# Nanobody variants against a fungal Ecp2-domain protein

A phenylalanine, set among tyrosines and a leucine on a surface of strands, marked the binding site on the target, an Ecp2 effector domain-containing protein from Sordariomycetes. All structures and outcomes here were computed, and none was tested experimentally.

Target sequence: MYFAATIALFLGAASSALALPTPNVSTVAAAAAKVLVKVDLPAPNNWLTASRLYPSNVIAAYNAELAAYDAESWNAHILEKCQGFRDCTSTASYQGTNSGSTGGRYWFGEVYRGGPTTAADYERVPDASLGVTNSQMYTIKA

Starting nanobody: QVQLQESGGGLVQAGGSLRLSCAASGNKIYYKNMGWYRQAPGKEREFVAAIDSDGDAYYADSVKGRFTISRDNAKNTVYLQMNSLKPEDTAVYYCASYLPLYWGQGTQVTVSS

The two are predicted to dock like this:
Amino acid sequence: MYFAATIALFLGAASSALALPTPNVSTVAAAAAKVLVKVDLPAPNNWLTASRLYPSNVIAAYNAELAAYDAESWNAHILEKCQGFRDCTSTASYQGTNSGSTGGRYWFGEVYRGGPTTAADYERVPDASLGVTNSQMYTIKA
Amino acid sequence: QVQLQESGGGLVQAGGSLRLSCAASGNKIYYKNMGWYRQAPGKEREFVAAIDSDGDAYYADSVKGRFTISRDNAKNTVYLQMNSLKPEDTAVYYCASYLPLYWGQGTQVTVSS
Repeated sequence: MYFAATIALFLGAASSALALPTPNVSTVAAAAAKVLVKVDLPAPNNWLTASRLYPSNVIAAYNAELAAYDAESWNAHILEKCQGFRDCTSTASYQGTNSGSTGGRYWFGEVYRGGPTTAADYERVPDASLGVTNSQMYTIKA
Repeated sequence: QVQLQESGGGLVQAGGSLRLSCAASGNKIYYKNMGWYRQAPGKEREFVAAIDSDGDAYYADSVKGRFTISRDNAKNTVYLQMNSLKPEDTAVYYCASYLPLYWGQGTQVTVSS
């Protein structure tokens, strides 16, 4: 399901006498939905956000067990999180290895403010011990 | 290749203060940016604060003015001073480094009303 919809339903109108609010019900959701497009980054997909985004522009960060998602569904989850923040302008999703106290591999994702991004806002992480794979980066259009 | 150990959590009354510490060890190239994240029961982990290698600090809007992040590079330790605590600050707080690829086991902060 997507926000851009459309549809129907509901509003706080008084129903005095069935006067519904205007039909449409303006769909705040449609008006608020952002359109994000994928940033074109060359393979391999071992990209993380660079210093213009992290830490200065991070809004929120998320993680999950690998079994709960695949790369596509995790990326979709992070895009949905961006829709929940008015200031969100870009997202990052990827797999990585937490080599801190817990160990293990996880999905990671972040949502960012700071306006549209380009490839210059990302950097590769070639260190295999960090295990950054399946990077997908999305941005509002410039 | 990085160990992060949080400490300083506990139970505190609303309006109170706590100071969290995060000691880092292992490969120093991963200590450039460090931060704190938190996760309340049933919610996703959220950003709290970060500090870069120049010492510039960044905060989530919900904690600005109440929390202060700092670092001691000689000890490889990052601190989070939390003042004016509210029940909604109750969470497990995680120290993280290098764009949250590394985080520790967390320390519980509970703020009672």

Residues are numbered sequentially along each chain, not by an antibody scheme. The nanobody's CDR3 loop lay against that phenylalanine, target Phe108, while its framework extended the interface. Each variant was made from and compared with the working design, the best nanobody up to that point.

## 1. Position 101

The first variant had phenylalanine in place of Leu101, a CDR3 residue touching target Leu48, Tyr94, Phe108, Leu130 and Val132. Predicted affinity fell sharply. No reliable pose emerged, so contacts could not explain the loss.

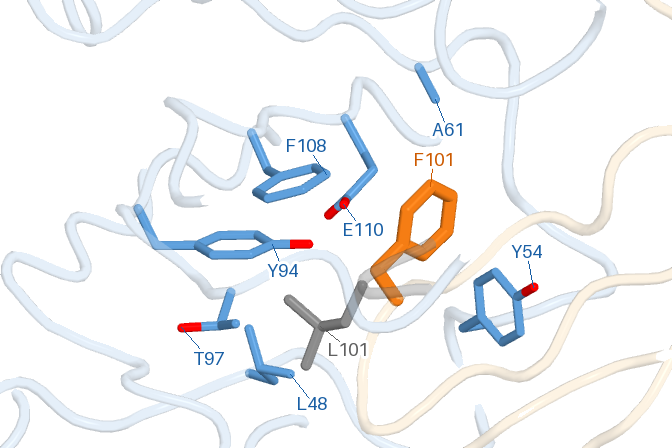
Phenylalanine (orange) in place of Leu101 (gray), with target Leu48, Tyr94 and Phe108 (blue). These views use one predicted model apiece and draw its polar contacts as dashes; only those that persist from model to model count as bonds in the text.

## 2. Position 100

Glutamine went in place of Pro100, which only grazed target Tyr54, Tyr94, Phe108 and Glu110 from CDR3. The variant ranked far higher and became the working design. Gln100 rested against target Ala61 and Phe108 and hydrogen-bonded to Glu110 and the backbone of Tyr62 and Gly109. Its amide probably satisfied polar groups that proline could not, and removing the ring may also have relaxed the loop.

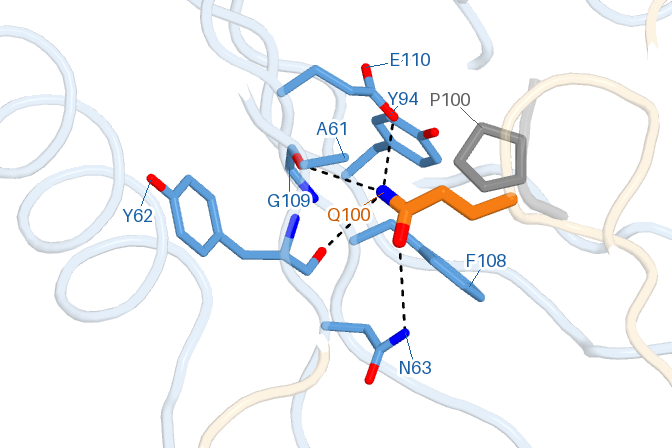
Glutamine in place of Pro100, with target Tyr62, Phe108 and Glu110.

## 3. Positions 58, 99 and 101

This variant combined phenylalanine in place of Tyr58, threonine in place of Leu99 and asparagine in place of Leu101. Tyr58, in CDR2, had covered target Pro55 and Ser56, and both CDR3 leucines had touched target Leu48. The modelled interface deteriorated badly. Phe58 kept its partners and Thr99 hydrogen-bonded to target Tyr94, but Asn101 hardly engaged anything. Lost hydrophobic packing probably outweighed the new polar contacts.

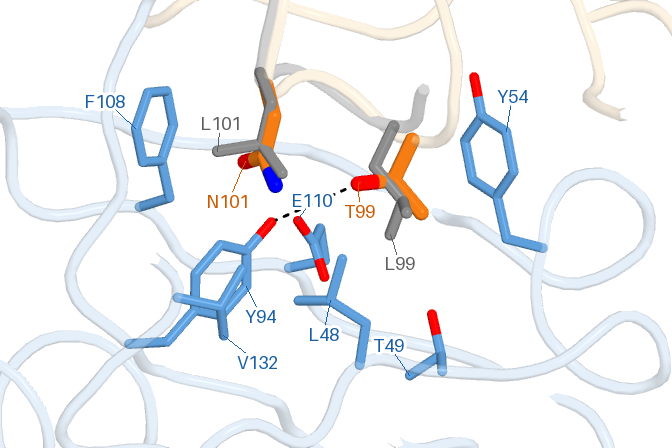
Asparagine in place of Leu101 and threonine in place of Leu99, with target Leu48 and Tyr94.

## 4. Position 101

Tyrosine was tried in place of Leu101, which sat against target Leu48, Tyr94, Gly96 and Phe108. The variant was predicted to bind much more weakly. Tyr101 reached target Leu130 and Val132 but left Leu48, and binder Trp103 lost a backbone hydrogen bond to target Asn98. The hydroxyl-bearing ring may have fitted this largely nonpolar pocket poorly.

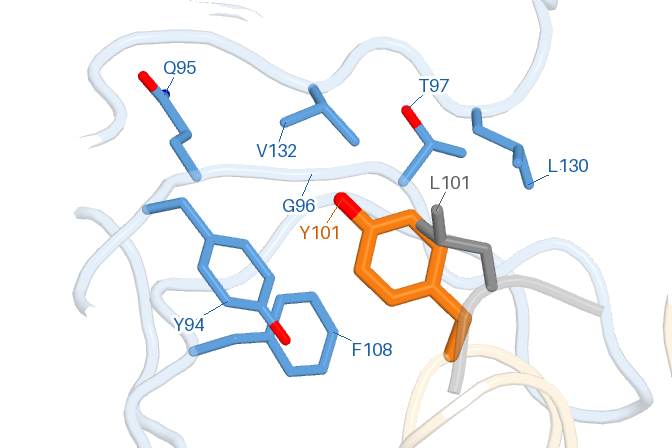
Tyrosine in place of Leu101, with target Tyr94, Phe108 and Leu130.

## 5. Positions 31 and 101

Leucine in place of Tyr31 accompanied phenylalanine in place of Leu101. Tyr31, in CDR1, had no lasting target contact, whereas Leu101 occupied the pocket beside target Phe108. Predicted affinity rose, and both edits were carried forward.

Phe101 kept the leucine's partners, added target Leu130 and Val132, and formed a backbone hydrogen bond with target Ser99. Leu31 made no steady contact, so fuller pocket packing seemed the likelier cause, though the edits were not separated. Phenylalanine had fared badly beside Pro100 in variant 1, suggesting that its value depended on the surrounding sequence.

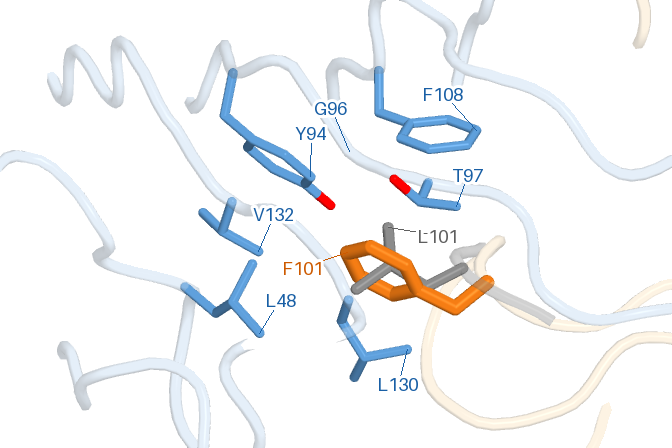
Phenylalanine in place of Leu101, with target Leu48, Phe108, Leu130 and Val132.

## 6. Positions 30, 98 and 102

The edits were phenylalanine in place of both Tyr30 (CDR1) and Tyr98 (CDR3), and threonine in place of Tyr102 (CDR3). Each tyrosine had touched target Leu130. Predicted affinity decreased steeply. Both phenylalanines still reached that leucine, but Thr102 retained only target Ser99. Thinner aromatic cover may have mattered, as may the missing hydroxyls at positions 30 and 98.

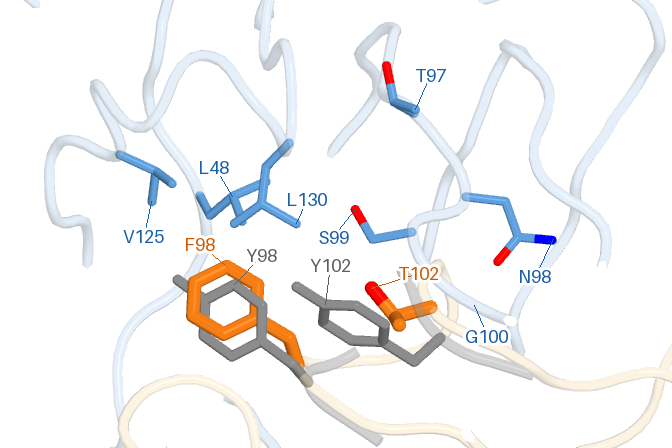
Phenylalanine in place of Tyr98 and threonine in place of Tyr102, with target Ser99 and Leu130.

## 7. Positions 58 and 99

Valine went in place of Tyr58, which lay on target Pro55 and Ser56, and isoleucine in place of Leu99, which met target Leu48 and Tyr54. This variant ranked lower. Those contacts all survived and Ile99 added target Glu110, leaving no clear explanation for the decline.

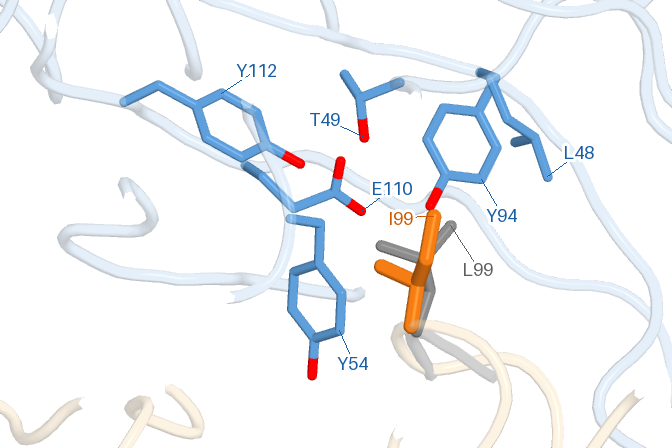
Isoleucine in place of Leu99, with target Leu48, Tyr54 and Glu110.

## 8. Positions 52, 57 and 100

Asparagine in place of Asp52 and glycine in place of Ala57 altered CDR2 positions with little or no target contact. With them came alanine in place of Gln100, which had touched target Phe108 and hydrogen-bonded to Tyr62 and Asn63. The modelled interface improved, and all three edits entered the working design.

Ala100 kept only target Phe108, but framework residues Arg45 and Phe47 gained backbone-to-backbone hydrogen bonds with target Asn63 and Ala61, respectively. The smaller side chain may have let the framework pair with this strand, although the CDR2 edits could also have contributed.

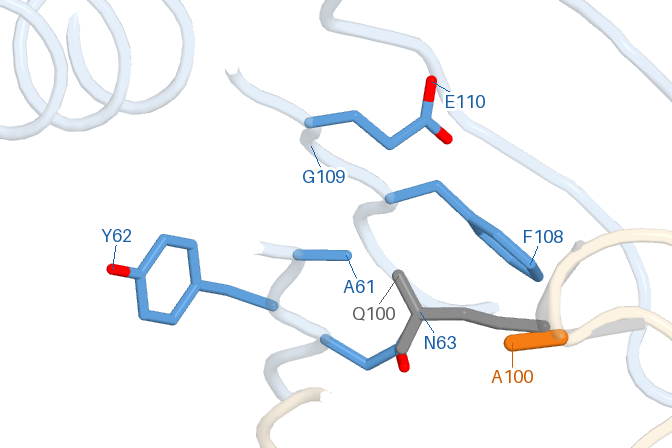
Alanine in place of Gln100, with target Ala61, Asn63 and Phe108.

## 9. Position 101

Tyrosine in place of Phe101 added a hydroxyl to the ring lodged among target Leu48, Tyr94, Phe108 and Leu130. Predicted affinity fell a long way. Tyr101 hydrogen-bonded to the backbone of target Leu130 but lost Leu48 and the backbone bonds to Asn98 and Ser99. Accommodating the hydroxyl apparently displaced the residue, echoing variant 4.

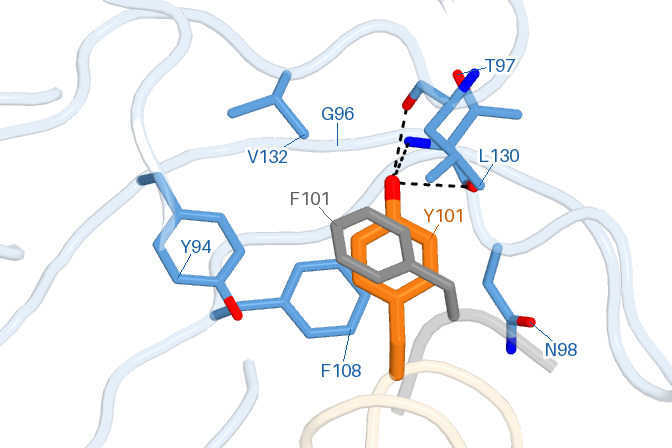
Tyrosine in place of Phe101, with target Asn98, Phe108 and Leu130.

## 10. Position 33

In CDR1, tryptophan was put in place of Asn33, which touched target Pro55. The result ranked far lower. Trp33 found no additional partner, while binder Ala100 lost target Phe108 and binder Phe101 lost its bond to target Asn98. The added bulk probably nudged CDR3 out of position.

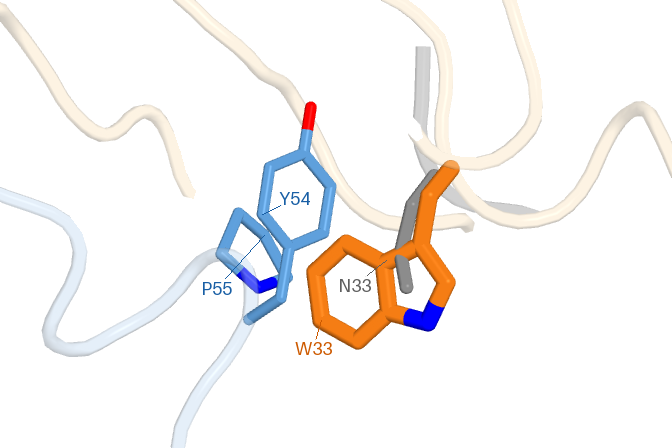
Tryptophan in place of Asn33, with target Tyr54 and Pro55.

## 11. Positions 99 and 100

Proline in place of Leu99 and glycine in place of Ala100 changed the CDR3 stretch that met target Leu48, Tyr54 and Phe108. Predicted affinity decreased greatly. Pro99 held only target Leu48, Gly100 had no stable partner, and the framework's backbone bonds to target Ala61 and Asn63 disappeared. A rigid residue beside a very flexible one may have reshaped the loop.

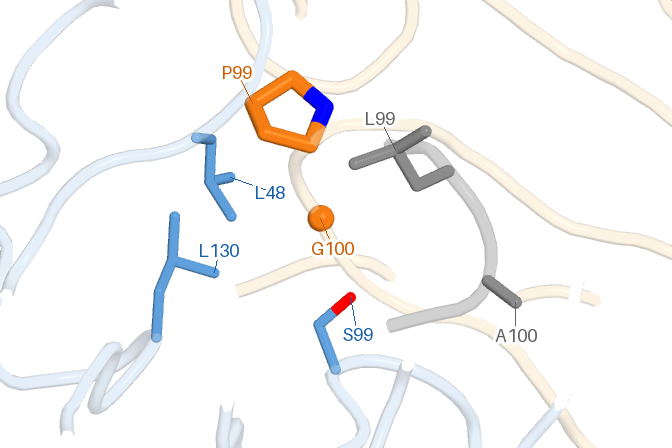
Proline in place of Leu99 and glycine in place of Ala100, with target Leu48, Ser99 and Leu130 and the old binder overlaid on the new pose.

## 12. Positions 58, 101 and 102

This variant carried histidine in place of Tyr58, glycine in place of Phe101 and aspartate in place of Tyr102. The first ring had lain on target Pro55, and the others had shared target Leu130. It was predicted to bind far more weakly and could not be placed reliably. Emptying the pocket at target Phe108 was a plausible but unisolated cause.

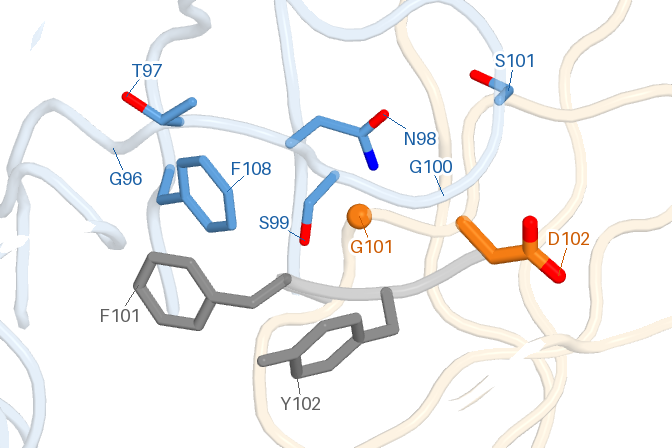
Glycine in place of Phe101 and aspartate in place of Tyr102, overlaid on the earlier pose, with target Ser99 and Phe108.

## 13. Positions 52, 58 and 98

Isoleucine went in place of Asn52, valine in place of Tyr58 and leucine in place of Tyr98. Asn52 had skimmed target Pro55, Tyr58 had rested on it, and Tyr98 had spanned target Leu48, Pro126 and Leu130. Predicted affinity fell heavily. The pose was too uncertain to interpret, so lost aromatic packing remained only a guess.

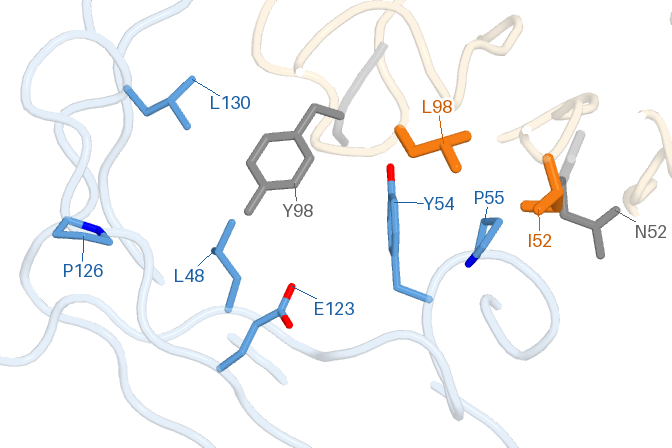
Leucine in place of Tyr98 and isoleucine in place of Asn52, with target Pro55, Pro126 and Leu130.

## 14. Positions 58, 99 and 100

Leucine in place of Tyr58, lysine in place of Leu99 and leucine in place of Ala100 altered residues touching target Pro55, Tyr54 and Phe108, respectively. The modelled interface deteriorated severely. Lys99 bonded to the backbone of target Thr49 and Leu100 reached target Ala61, but Leu58 left target Pro55 and binder Arg45 lost its bond to target Asn63. Crowding at the strand, or charge beside nonpolar residues, could have been responsible.

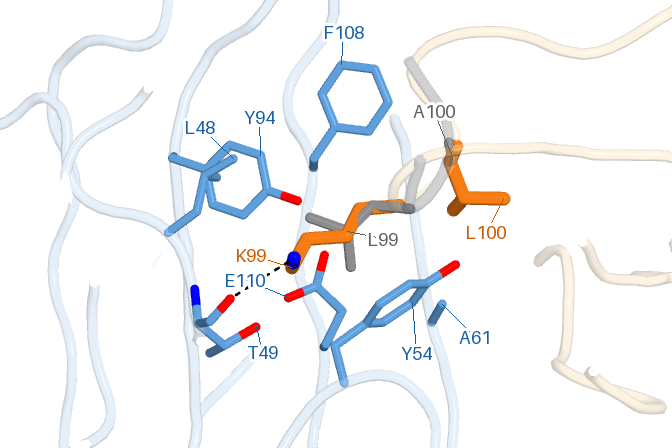
Lysine in place of Leu99 and leucine in place of Ala100, with target Thr49, Ala61 and Phe108.

## 15. Positions 58 and 100

Arginine was tried in place of Tyr58, which covered target Pro55 and Ser56, with tryptophan in place of Ala100, which touched target Phe108. The pair ranked much lower. Arg58 left target Pro55, and although Trp100 spread across target Ala61 to Asn63, the framework's backbone bonds there vanished. The indole may have competed with the framework for that strand.

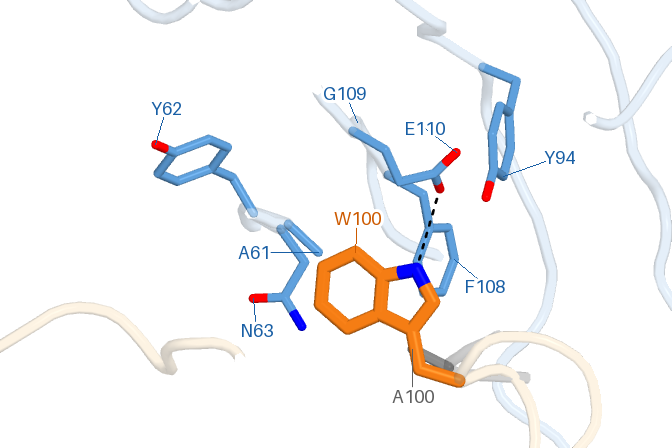
Tryptophan in place of Ala100, with target Ala61, Asn63 and Phe108.

## 16. Position 33

Tyrosine went in place of Asn33, the CDR1 neighbour of target Pro55. Predicted affinity decreased. Tyr33 touched only that proline, and CDR3 lost the same contacts as with tryptophan. The milder decline was consistent with a smaller ring causing less crowding.

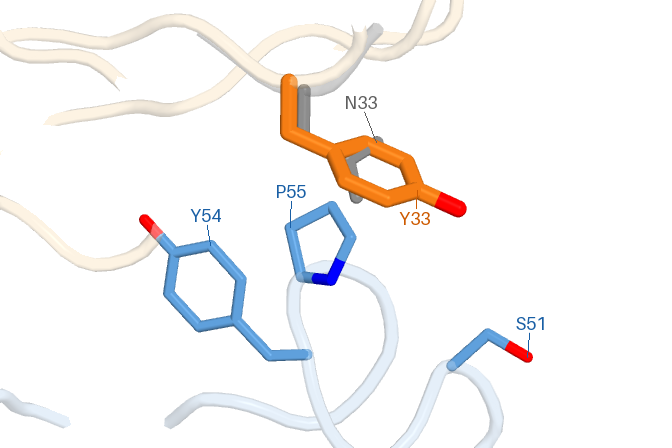
Tyrosine in place of Asn33, with target Ser51, Tyr54 and Pro55.

## The final design and what the target favored

Variant 8 was the best overall, ranking far higher than the start and having a confidently predicted interface. It carried leucine in place of Tyr31, asparagine in place of Asp52, glycine in place of Ala57, alanine in place of Pro100 and phenylalanine in place of Leu101.

Final nanobody: QVQLQESGGGLVQAGGSLRLSCAASGNKIYLKNMGWYRQAPGKEREFVAAINSDGDGYYADSVKGRFTISRDNAKNTVYLQMNSLKPEDTAVYYCASYLAFYWGQGTQVTVSS

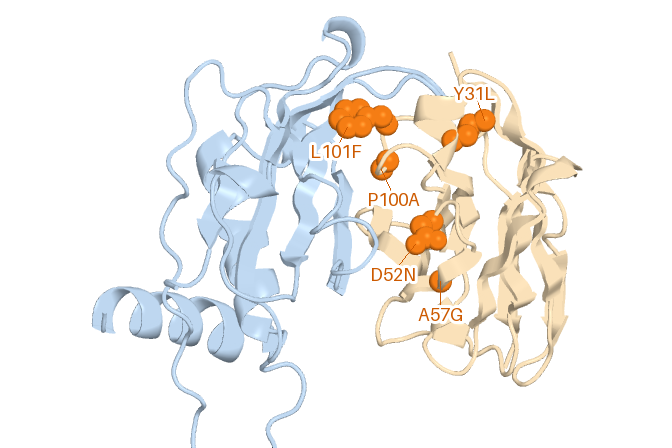
The final complex, with the target pale blue, the binder pale orange and side chains that differ from the start as orange spheres.

The predictions favored a hydrophobic CDR3. Binder Phe101 filled the pocket around target Phe108, Leu99 covered target Leu48 and Tyr54, and Tyr98 and Tyr102 flanked target Leu130. Position 100 suited either a hydrogen-bonding glutamine or, in the best design, a small alanine, with binder Arg45 and Phe47 pairing along the target strand. Binder Tyr58 was retained over target Pro55, though it was never edited alone.

The predictions disfavored tyrosine at binder position 101, phenylalanine there in the starting sequence with its Pro100, and large rings at position 33. Combinations that made position 99 or 101 polar, or put a bulky hydrophobic residue at 100, also ranked far lower. New side-chain hydrogen bonds generally did not make up for lost pocket packing or backbone pairing.